# Ranking nanobody variants against a DSBA oxidoreductase

The target is a DSBA oxidoreductase from Bacteroidota.

Target sequence: MSLKPAVSKTDHIQGKKDSDIVIVEYGDYQCPYCGAAYPVLKEMMKKYGSKIQFVFRNFPLSEMHQYARPAAIAAEAAALQGKFWEMHDAIYENQEYLSEAFLLELAEKLELDPHQFNTDIKKLEVATKIDSDFESGIMSGVNGTPSLFVNGRKFNGSPEDLLQLMSEIAK

Starting nanobody, numbered sequentially along the chain: EVQLVESGGGLVQPGGSLTLSCAASGFTFTFQVQAWYRQAPGKKRELVAFIYSNVKIFYMDSVKGRFTISRDNAKNSVYLQMNSLRAEDTAVYYCAALPSFSYWFSWGQGTLVTVSS

Modelled complex:
Amino acid sequence: MSLKPAVSKTDHIQGKKDSDIVIVEYGDYQCPYCGAAYPVLKEMMKKYGSKIQFVFRNFPLSEMHQYARPAAIAAEAAALQGKFWEMHDAIYENQEYLSEAFLLELAEKLELDPHQFNTDIKKLEVATKIDSDFESGIMSGVNGTPSLFVNGRKFNGSPEDLLQLMSEIAK
Amino acid sequence: EVQLVESGGGLVQPGGSLTLSCAASGFTFTFQVQAWYRQAPGKKRELVAFIYSNVKIFYMDSVKGRFTISRDNAKNSVYLQMNSLRAEDTAVYYCAALPSFSYWFSWGQGTLVTVSS
Repeated sequence: MSLKPAVSKTDHIQGKKDSDIVIVEYGDYQCPYCGAAYPVLKEMMKKYGSKIQFVFRNFPLSEMHQYARPAAIAAEAAALQGKFWEMHDAIYENQEYLSEAFLLELAEKLELDPHQFNTDIKKLEVATKIDSDFESGIMSGVNGTPSLFVNGRKFNGSPEDLLQLMSEIAK
Repeated sequence: EVQLVESGGGLVQPGGSLTLSCAASGFTFTFQVQAWYRQAPGKKRELVAFIYSNVKIFYMDSVKGRFTISRDNAKNSVYLQMNSLRAEDTAVYYCAALPSFSYWFSWGQGTLVTVSS
């Protein structure tokens, strides 16, 4: 299967927005495999991010992970204040401490407006974005988390294999 | 490990109907996702329908109004009722499920549906 839908303006994008190399991750903020992938993908973006468009889409395994959806909500609420990637990074860097209270603490550390944040986590558009990402993952053939796509094709290697590939093609 | 077994495939004339069944082996599970995919000869596997957390049902546009996905939690089973079948519905149909305890989907071996005169 191929990526559906293609990357658009509704996605959270970091790196080079008009790049010929487009990477999409479907992830769960409470998944330990996604947590293990995070530092590898962070290194990839540190080394090659000027050549890569990187996108994260939500795929919360809510039945297994009680804080996966709350964390996704927190990141999307932070996006409404222009700090999606800061919250995304903070969540994975503190994955072992996830709770609803801790997500509020992260929002405060990122200097988000607390009234706006508490309003935004309840917004239908935040829930809809997360549900749309999940549906997209199912349509794209996500078989678990993390799932990685390169230029719209599912990448069947590890995050380390992806880093190696970028070292060869994104120089 | 969850084992999924599809049944109900076969040969049917255009306009006909079939019910596909997918039974999960073992004890009763809860599932975050239960889905049907299909793969026609020479084509990539595609999503047909899924049930998400008992709340949302999705159908691909080409089967909307003709196919119905449902589940019976007591029988640990999911079904695909296929009505008004067309030649382009000919494919191997795969059951897939994401158990609440798993990071990865489980897949059945598939059941063949042939729609032909």

All structures and binding outcomes here are computed predictions, and none has been tested by experiment.

Trial 1. The mutation is L to T at position 98, in the binder's CDR3 loop, where the leucine only grazes target F59 and L61. Against the target, the variant is predicted to perform far worse than the starting design, which remains the current lead. No reliable bound arrangement emerges. The leucine's light contacts do not explain so large a loss, though a shorter, polar, branched threonine may support the loop poorly.

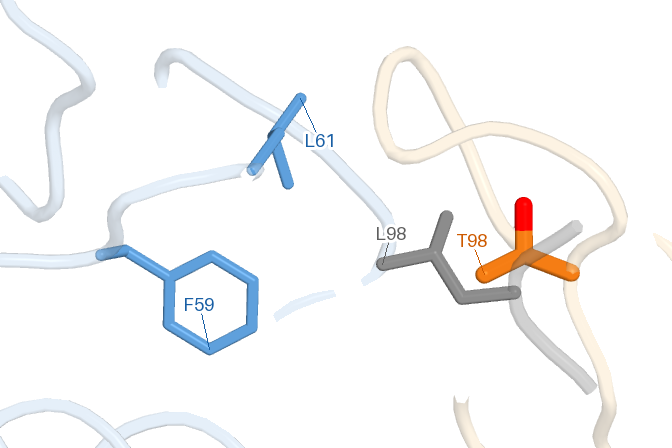
L to T at position 98, overlaid on the earlier design's pose, with the old side chain in gray, the new one in orange and target F59 and L61 in blue. In every panel, a dashed line is a polar contact in that particular model; only those that persist from model to model count as bonds in the text.

Trial 2. Two mutations enter together: Q to W at position 32 in CDR1, and W to Q at position 104 in CDR3. Binder Q32 hydrogen-bonds to the backbone of target loop residues P60, S62 and E63 and rests against L61, E63 and F134. Binder W104 lies against target N143 and G144. The complex is predicted to bind far less tightly than that of the current lead, and the binder cannot be placed with confidence. A bulky indole probably cannot reproduce the glutamine's hydrogen bonds, but either mutation could be responsible.

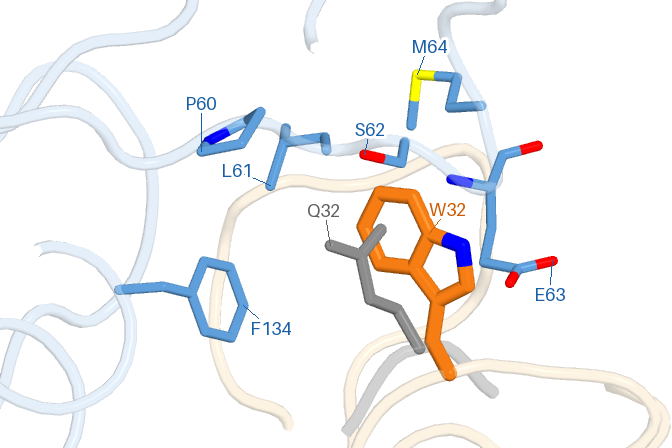
Q to W at position 32, overlaid on the earlier design's pose, with target residues P60 to M64 and F134.

Trial 3. Q to L at position 32 is paired with F to H at position 105 in CDR3. The glutamine bonds to the target loop around S62. The phenylalanine contacts target F59, I138 and N143, and its backbone hydrogen-bonds to that of N143. The pair leaves the binder's predicted hold far looser than that of the current lead, with no dependable model of the complex. Leucine is close to glutamine in size but lacks its amide, while histidine makes a hydrophobic contact more polar. Both changes may contribute.

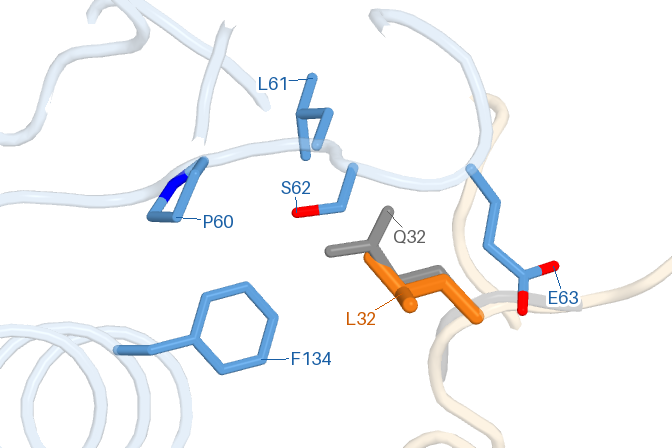
Q to L at position 32, with target residues P60 to E63 and F134.

Trial 4. The mutations are Q to I at position 32 and F to M at position 50 in CDR2. Binder Q32 holds the target loop backbone, and binder F50 sits against E135 and I138 on a target helix. Carrying both, the binder is predicted to interact far more weakly than the current lead. Its position on the target is uncertain. Isoleucine's inability to form side-chain hydrogen bonds is a plausible cause, although the loss of the ring at position 50 cannot be judged separately.

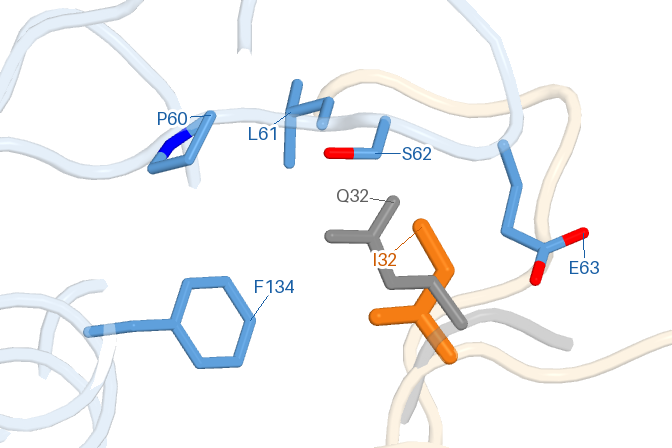
Q to I at position 32, with target residues P60 to E63 and F134.

Trial 5. This variant combines F to V at position 58 in CDR2 with F to N at position 101 in CDR3. Binder F58 leans on target M139, whereas binder F101 just brushes target M64. The variant is predicted to perform far better than the current lead and replaces it. The valine lightly touches target E135, the asparagine stays at the edge of target M64, and binder Y52 gains a hydrogen bond to target D131. Removing the large rings may let the binder settle more favorably, but neither mutation can take the credit alone.

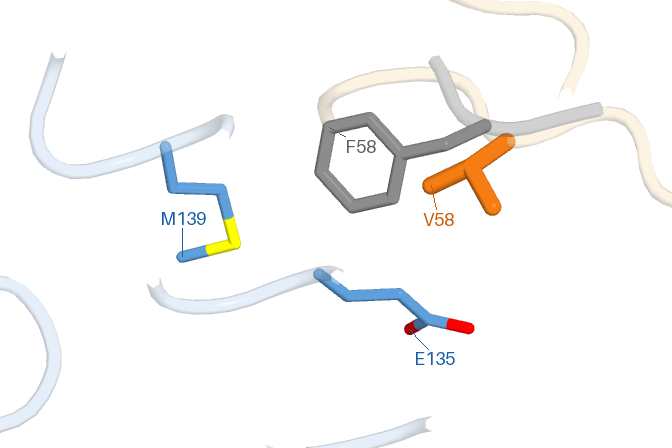
F to V at position 58, with target E135 and M139.

Trial 6. The mutation is N to D at position 54, a CDR2 site with no persistent target contact. The modelled complex binds about as tightly as that of the current lead, and the mutation is not kept. The aspartate also makes no lasting contact, and the bond from binder Y52 to target D131 disappears. That bond therefore seems unlikely to be the main source of the gain in trial 5.

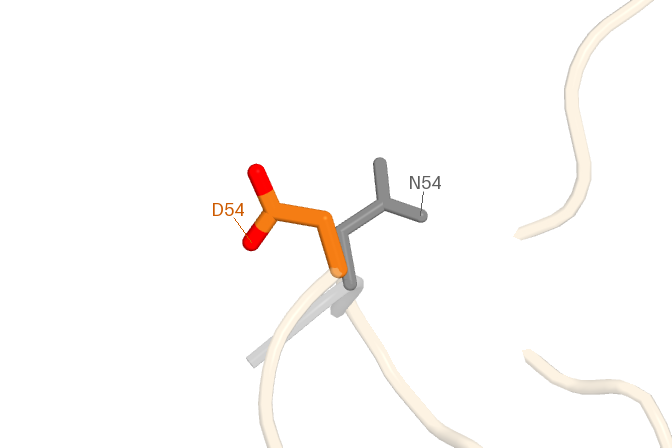
N to D at position 54, with no target residue near enough to draw.

Trial 7. F to G at position 29 in CDR1 accompanies Y to L at position 52 in CDR2. The phenylalanine has no regular partner on the target, while the tyrosine bonds to target D131 and rests on F134. Together the mutations tighten the predicted hold, and the variant becomes the current lead. Binder L52 keeps the contact with target F134. Binder T30 and S53 gain hydrogen bonds to target E63 as binder S100 loses one, and binder F105 loses contact with target I138. A small rearrangement of the binder loops around E63 may explain the improvement, with either mutation driving it.

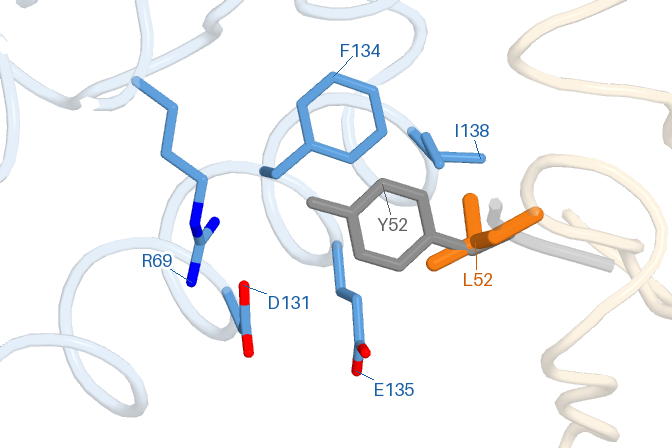
Y to L at position 52, with target R69, D131, F134, E135 and I138.

Trial 8. The mutations are Q to D at position 32 and W to R at position 104. In the current lead, the glutamine adds a further hydrogen bond to target S62 to its backbone contacts, and the tryptophan touches target Y33 and G144. The variant's predicted interaction is far weaker than that of the current lead, and no trustworthy pose results. Aspartate is shorter than glutamine and has no side-chain hydrogen-bond donor, while arginine puts a charge in place of an aromatic surface. Either could upset the fit.

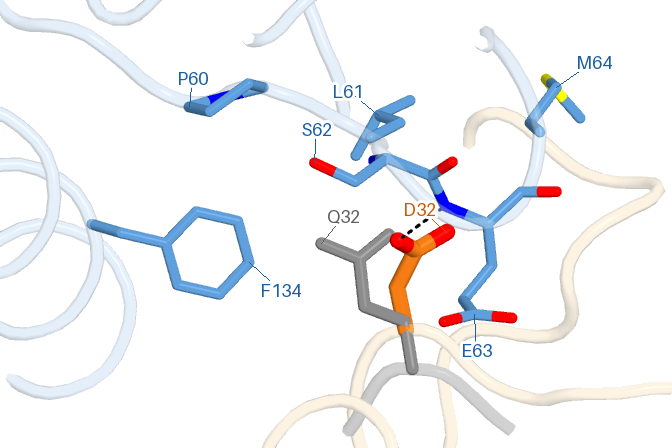
Q to D at position 32, with target residues P60 to M64 and F134.

Trial 9. L to T at position 52 is combined with F to S at position 105. The leucine contacts target F134. The phenylalanine lies against target F59, V142 and N143 and shares a backbone hydrogen bond with N143. The variant is predicted to perform far worse than the current lead. The threonine has no stable contact, and the serine only skims N143, without the backbone bond. Binder L98 moves against target F59 and N143, but binder T30 and Q32 lose hydrogen bonds to the target and binder M60 leaves target M139. The loss of hydrophobic surface at both mutated sites is a likely cause.

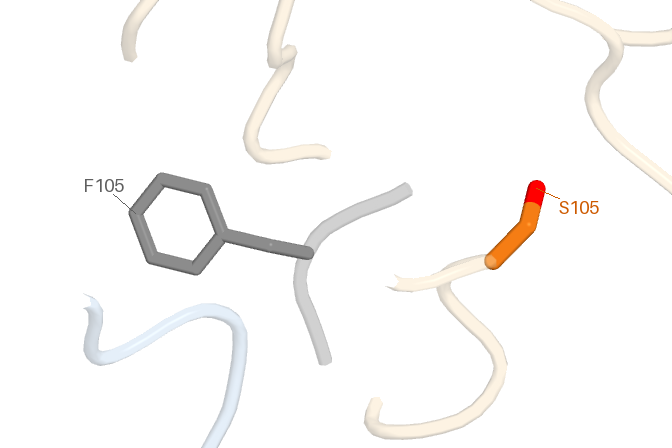
F to S at position 105, with the earlier binder overlaid on the new pose and no target residue near enough to draw.

Trial 10. The mutation is V to G at position 55 in CDR2, where the valine makes no sustained target contact. The complex is predicted to bind more tightly, so this variant becomes the current lead. The glycine has no steady partner either. Binder T30 trades its hydrogen bond to target E63 for close packing, binder S53 also settles against E63, and binder L52 leaves target F134. These shifts do not clearly explain the gain, although glycine may allow CDR2 a more relaxed turn.

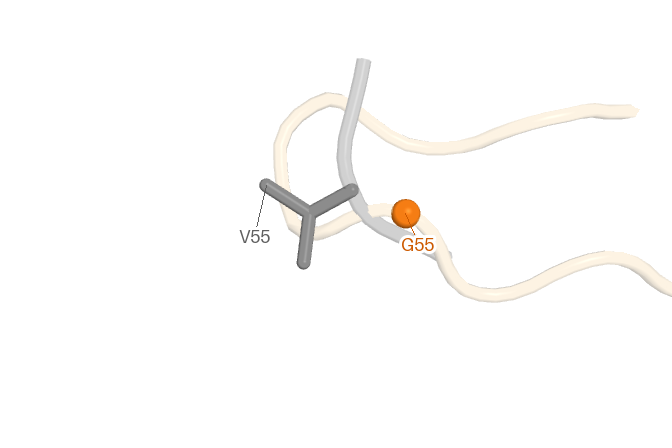
V to G at position 55, with no target residue near enough to draw.

Trial 11. F to H at position 105 now appears alone. The phenylalanine contacts target F59 and N143 and pairs with the N143 backbone. The mutation leaves the predicted hold far looser than that of the current lead. Histidine keeps the N143 contacts and adds a hydrogen bond to that backbone, but it loses F59. Binder framework residue Y37 also loses its bond to the backbone of target I138, while binder L52 regains target F134. An extra polar contact apparently cannot make up for a nonpolar ring seated against F59.

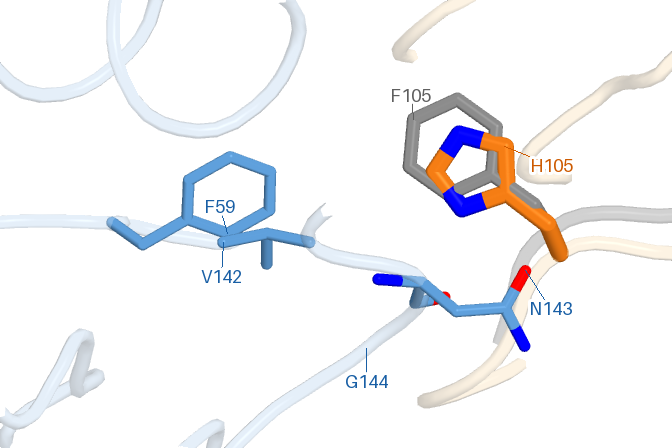
F to H at position 105, with target F59, V142, N143 and G144.

Trial 12. The mutation is Q to M at position 32. The glutamine hydrogen-bonds to target P60, S62 and E63 and fits against L61, E63 and F134. Carrying methionine, the binder forms a weaker predicted interaction than the current lead. The new side chain touches the same three packing partners but makes none of the hydrogen bonds, and several neighboring contacts shift. This suggests that filling the space does only part of the job and that the amide itself matters.

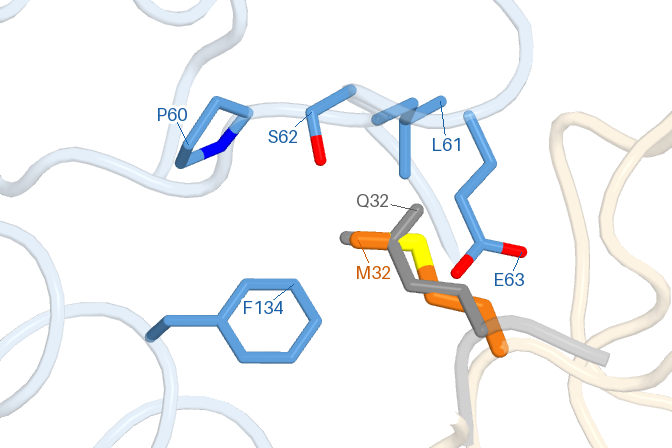
Q to M at position 32, with target residues P60 to E63 and F134.

Trial 13. L to F at position 98 joins F to Y at position 105. The leucine lightly touches target F59 and L61, and binder F105 rests on target F59 and N143. The variant is predicted to perform far worse than the current lead. The new F98 reaches target F59, L61, N143 and G144, while Y105 keeps its N143 contacts but loses F59. Hydrogen bonds from binder Q32 to target S62 and from binder Y37 to target I138 disappear. The two enlarged side chains may crowd the site, so that new contacts come at the expense of established ones.

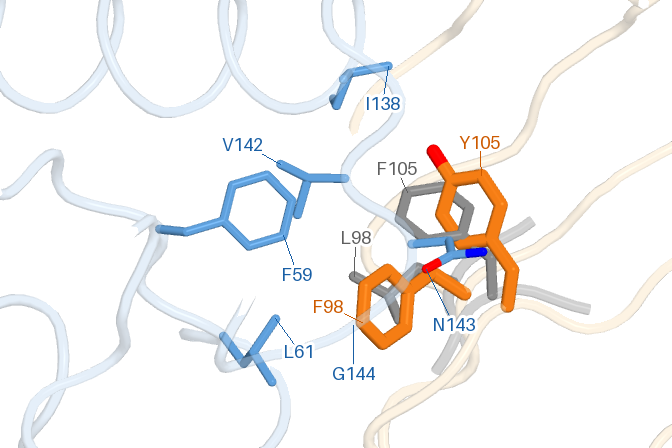
F to Y at position 105 and L to F at position 98, with target F59, L61, I138 and V142 to G144.

Trial 14. The mutations are F to Y at position 50 and Y to N at position 103 in CDR3. Binder F50 contacts target E135 and I138, and binder Y103 spreads across target C31, P32, Y33, L61, M64 and H65. The modelled complex binds about as tightly as that of the current lead, which is retained. The new Y50 preserves the packing and adds a hydrogen bond to target E135. The asparagine packs only against target Y33 and L61 but bonds to the T145 backbone. New polar contacts may offset the lost surface, though the two effects are not separated.

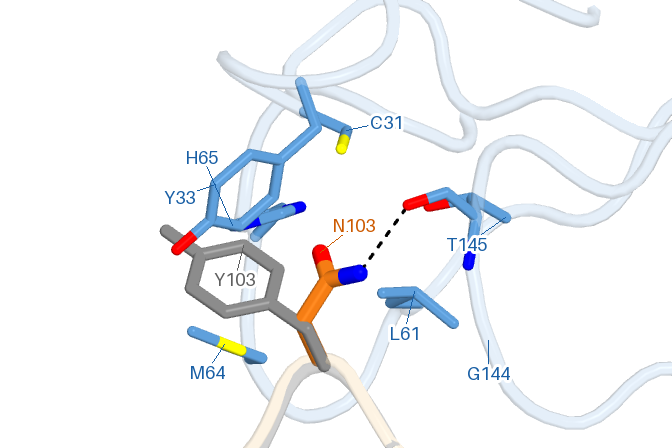
Y to N at position 103, with target C31, Y33, L61, M64, H65, G144 and T145.

Trial 15. Q to M at position 32 is paired with Y to S at position 103. The glutamine bonds to the target loop around S62, and the tyrosine covers target C31 to Y33, L61, M64 and H65. The pair leaves the predicted hold far looser than that of the current lead. Methionine again packs without hydrogen bonds, and serine makes only glancing contacts. Because the loss exceeds that from methionine alone in trial 12, the serine probably adds a cost, perhaps because it is too short either to pack like tyrosine or to bond like asparagine.

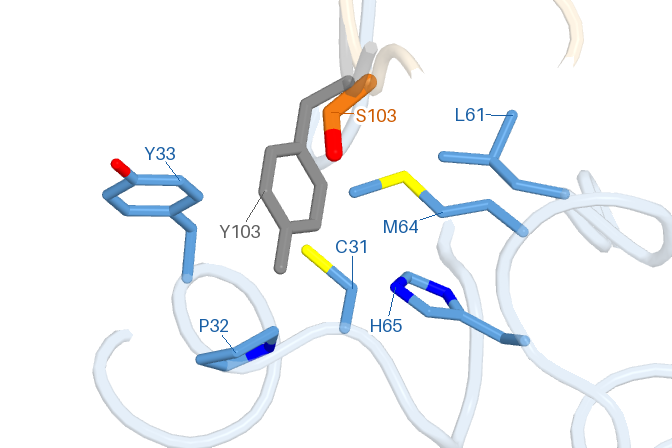
Y to S at position 103, with target C31, P32, Y33, L61, M64 and H65.

The best design overall comes from trial 10 and is predicted to bind far better than the start, with a confidently modelled interface. It carries F to G at position 29, Y to L at position 52, V to G at position 55, F to V at position 58 and F to N at position 101.

Final sequence: EVQLVESGGGLVQPGGSLTLSCAASGFTGTFQVQAWYRQAPGKKRELVAFILSNGKIVYMDSVKGRFTISRDNAKNSVYLQMNSLRAEDTAVYYCAALPSNSYWFSWGQGTLVTVSS

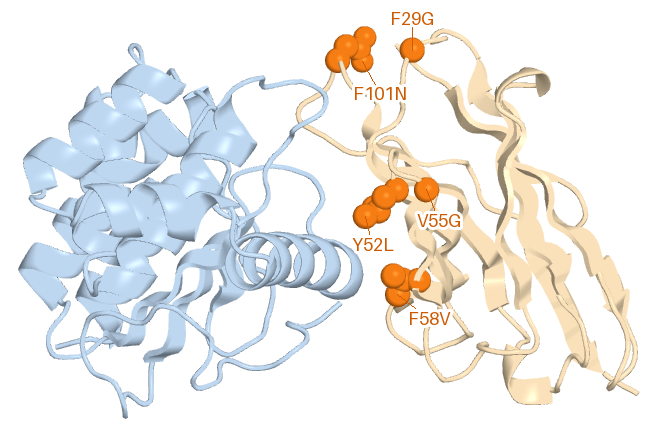
The whole final complex, with the target in pale blue, the binder in pale orange and the side chains that differ from the start as orange spheres.

Against this target, the predictions favor two anchors on the binder: glutamine at position 32, whose amide bonds to the target loop from P60 to E63, and phenylalanine at position 105, whose ring meets target F59 while its backbone pairs with N143. Every variant that replaces either ranks lower. Binder position 103 suits a broad aromatic side chain, although asparagine is tolerated alongside tyrosine at position 50. Leucine is the preferred residue tried at 98, and tryptophan is the prudent choice at 104, which changes only together with position 32. In the best model, binder V33, Y37, L47, F50 and M60 engage the target helix from F134 to M139, and binder K56 forms a salt bridge with target E135.

Around this core, the predictions favor smaller side chains: glycine at binder position 55, and the paired substitutions at 29 and 52 and at 58 and 101. They disfavor removing the amide at 32, adding polarity at 105, placing threonine at 98, enlarging 98 and 105 together and, at least alongside methionine at 32, shrinking 103 to serine.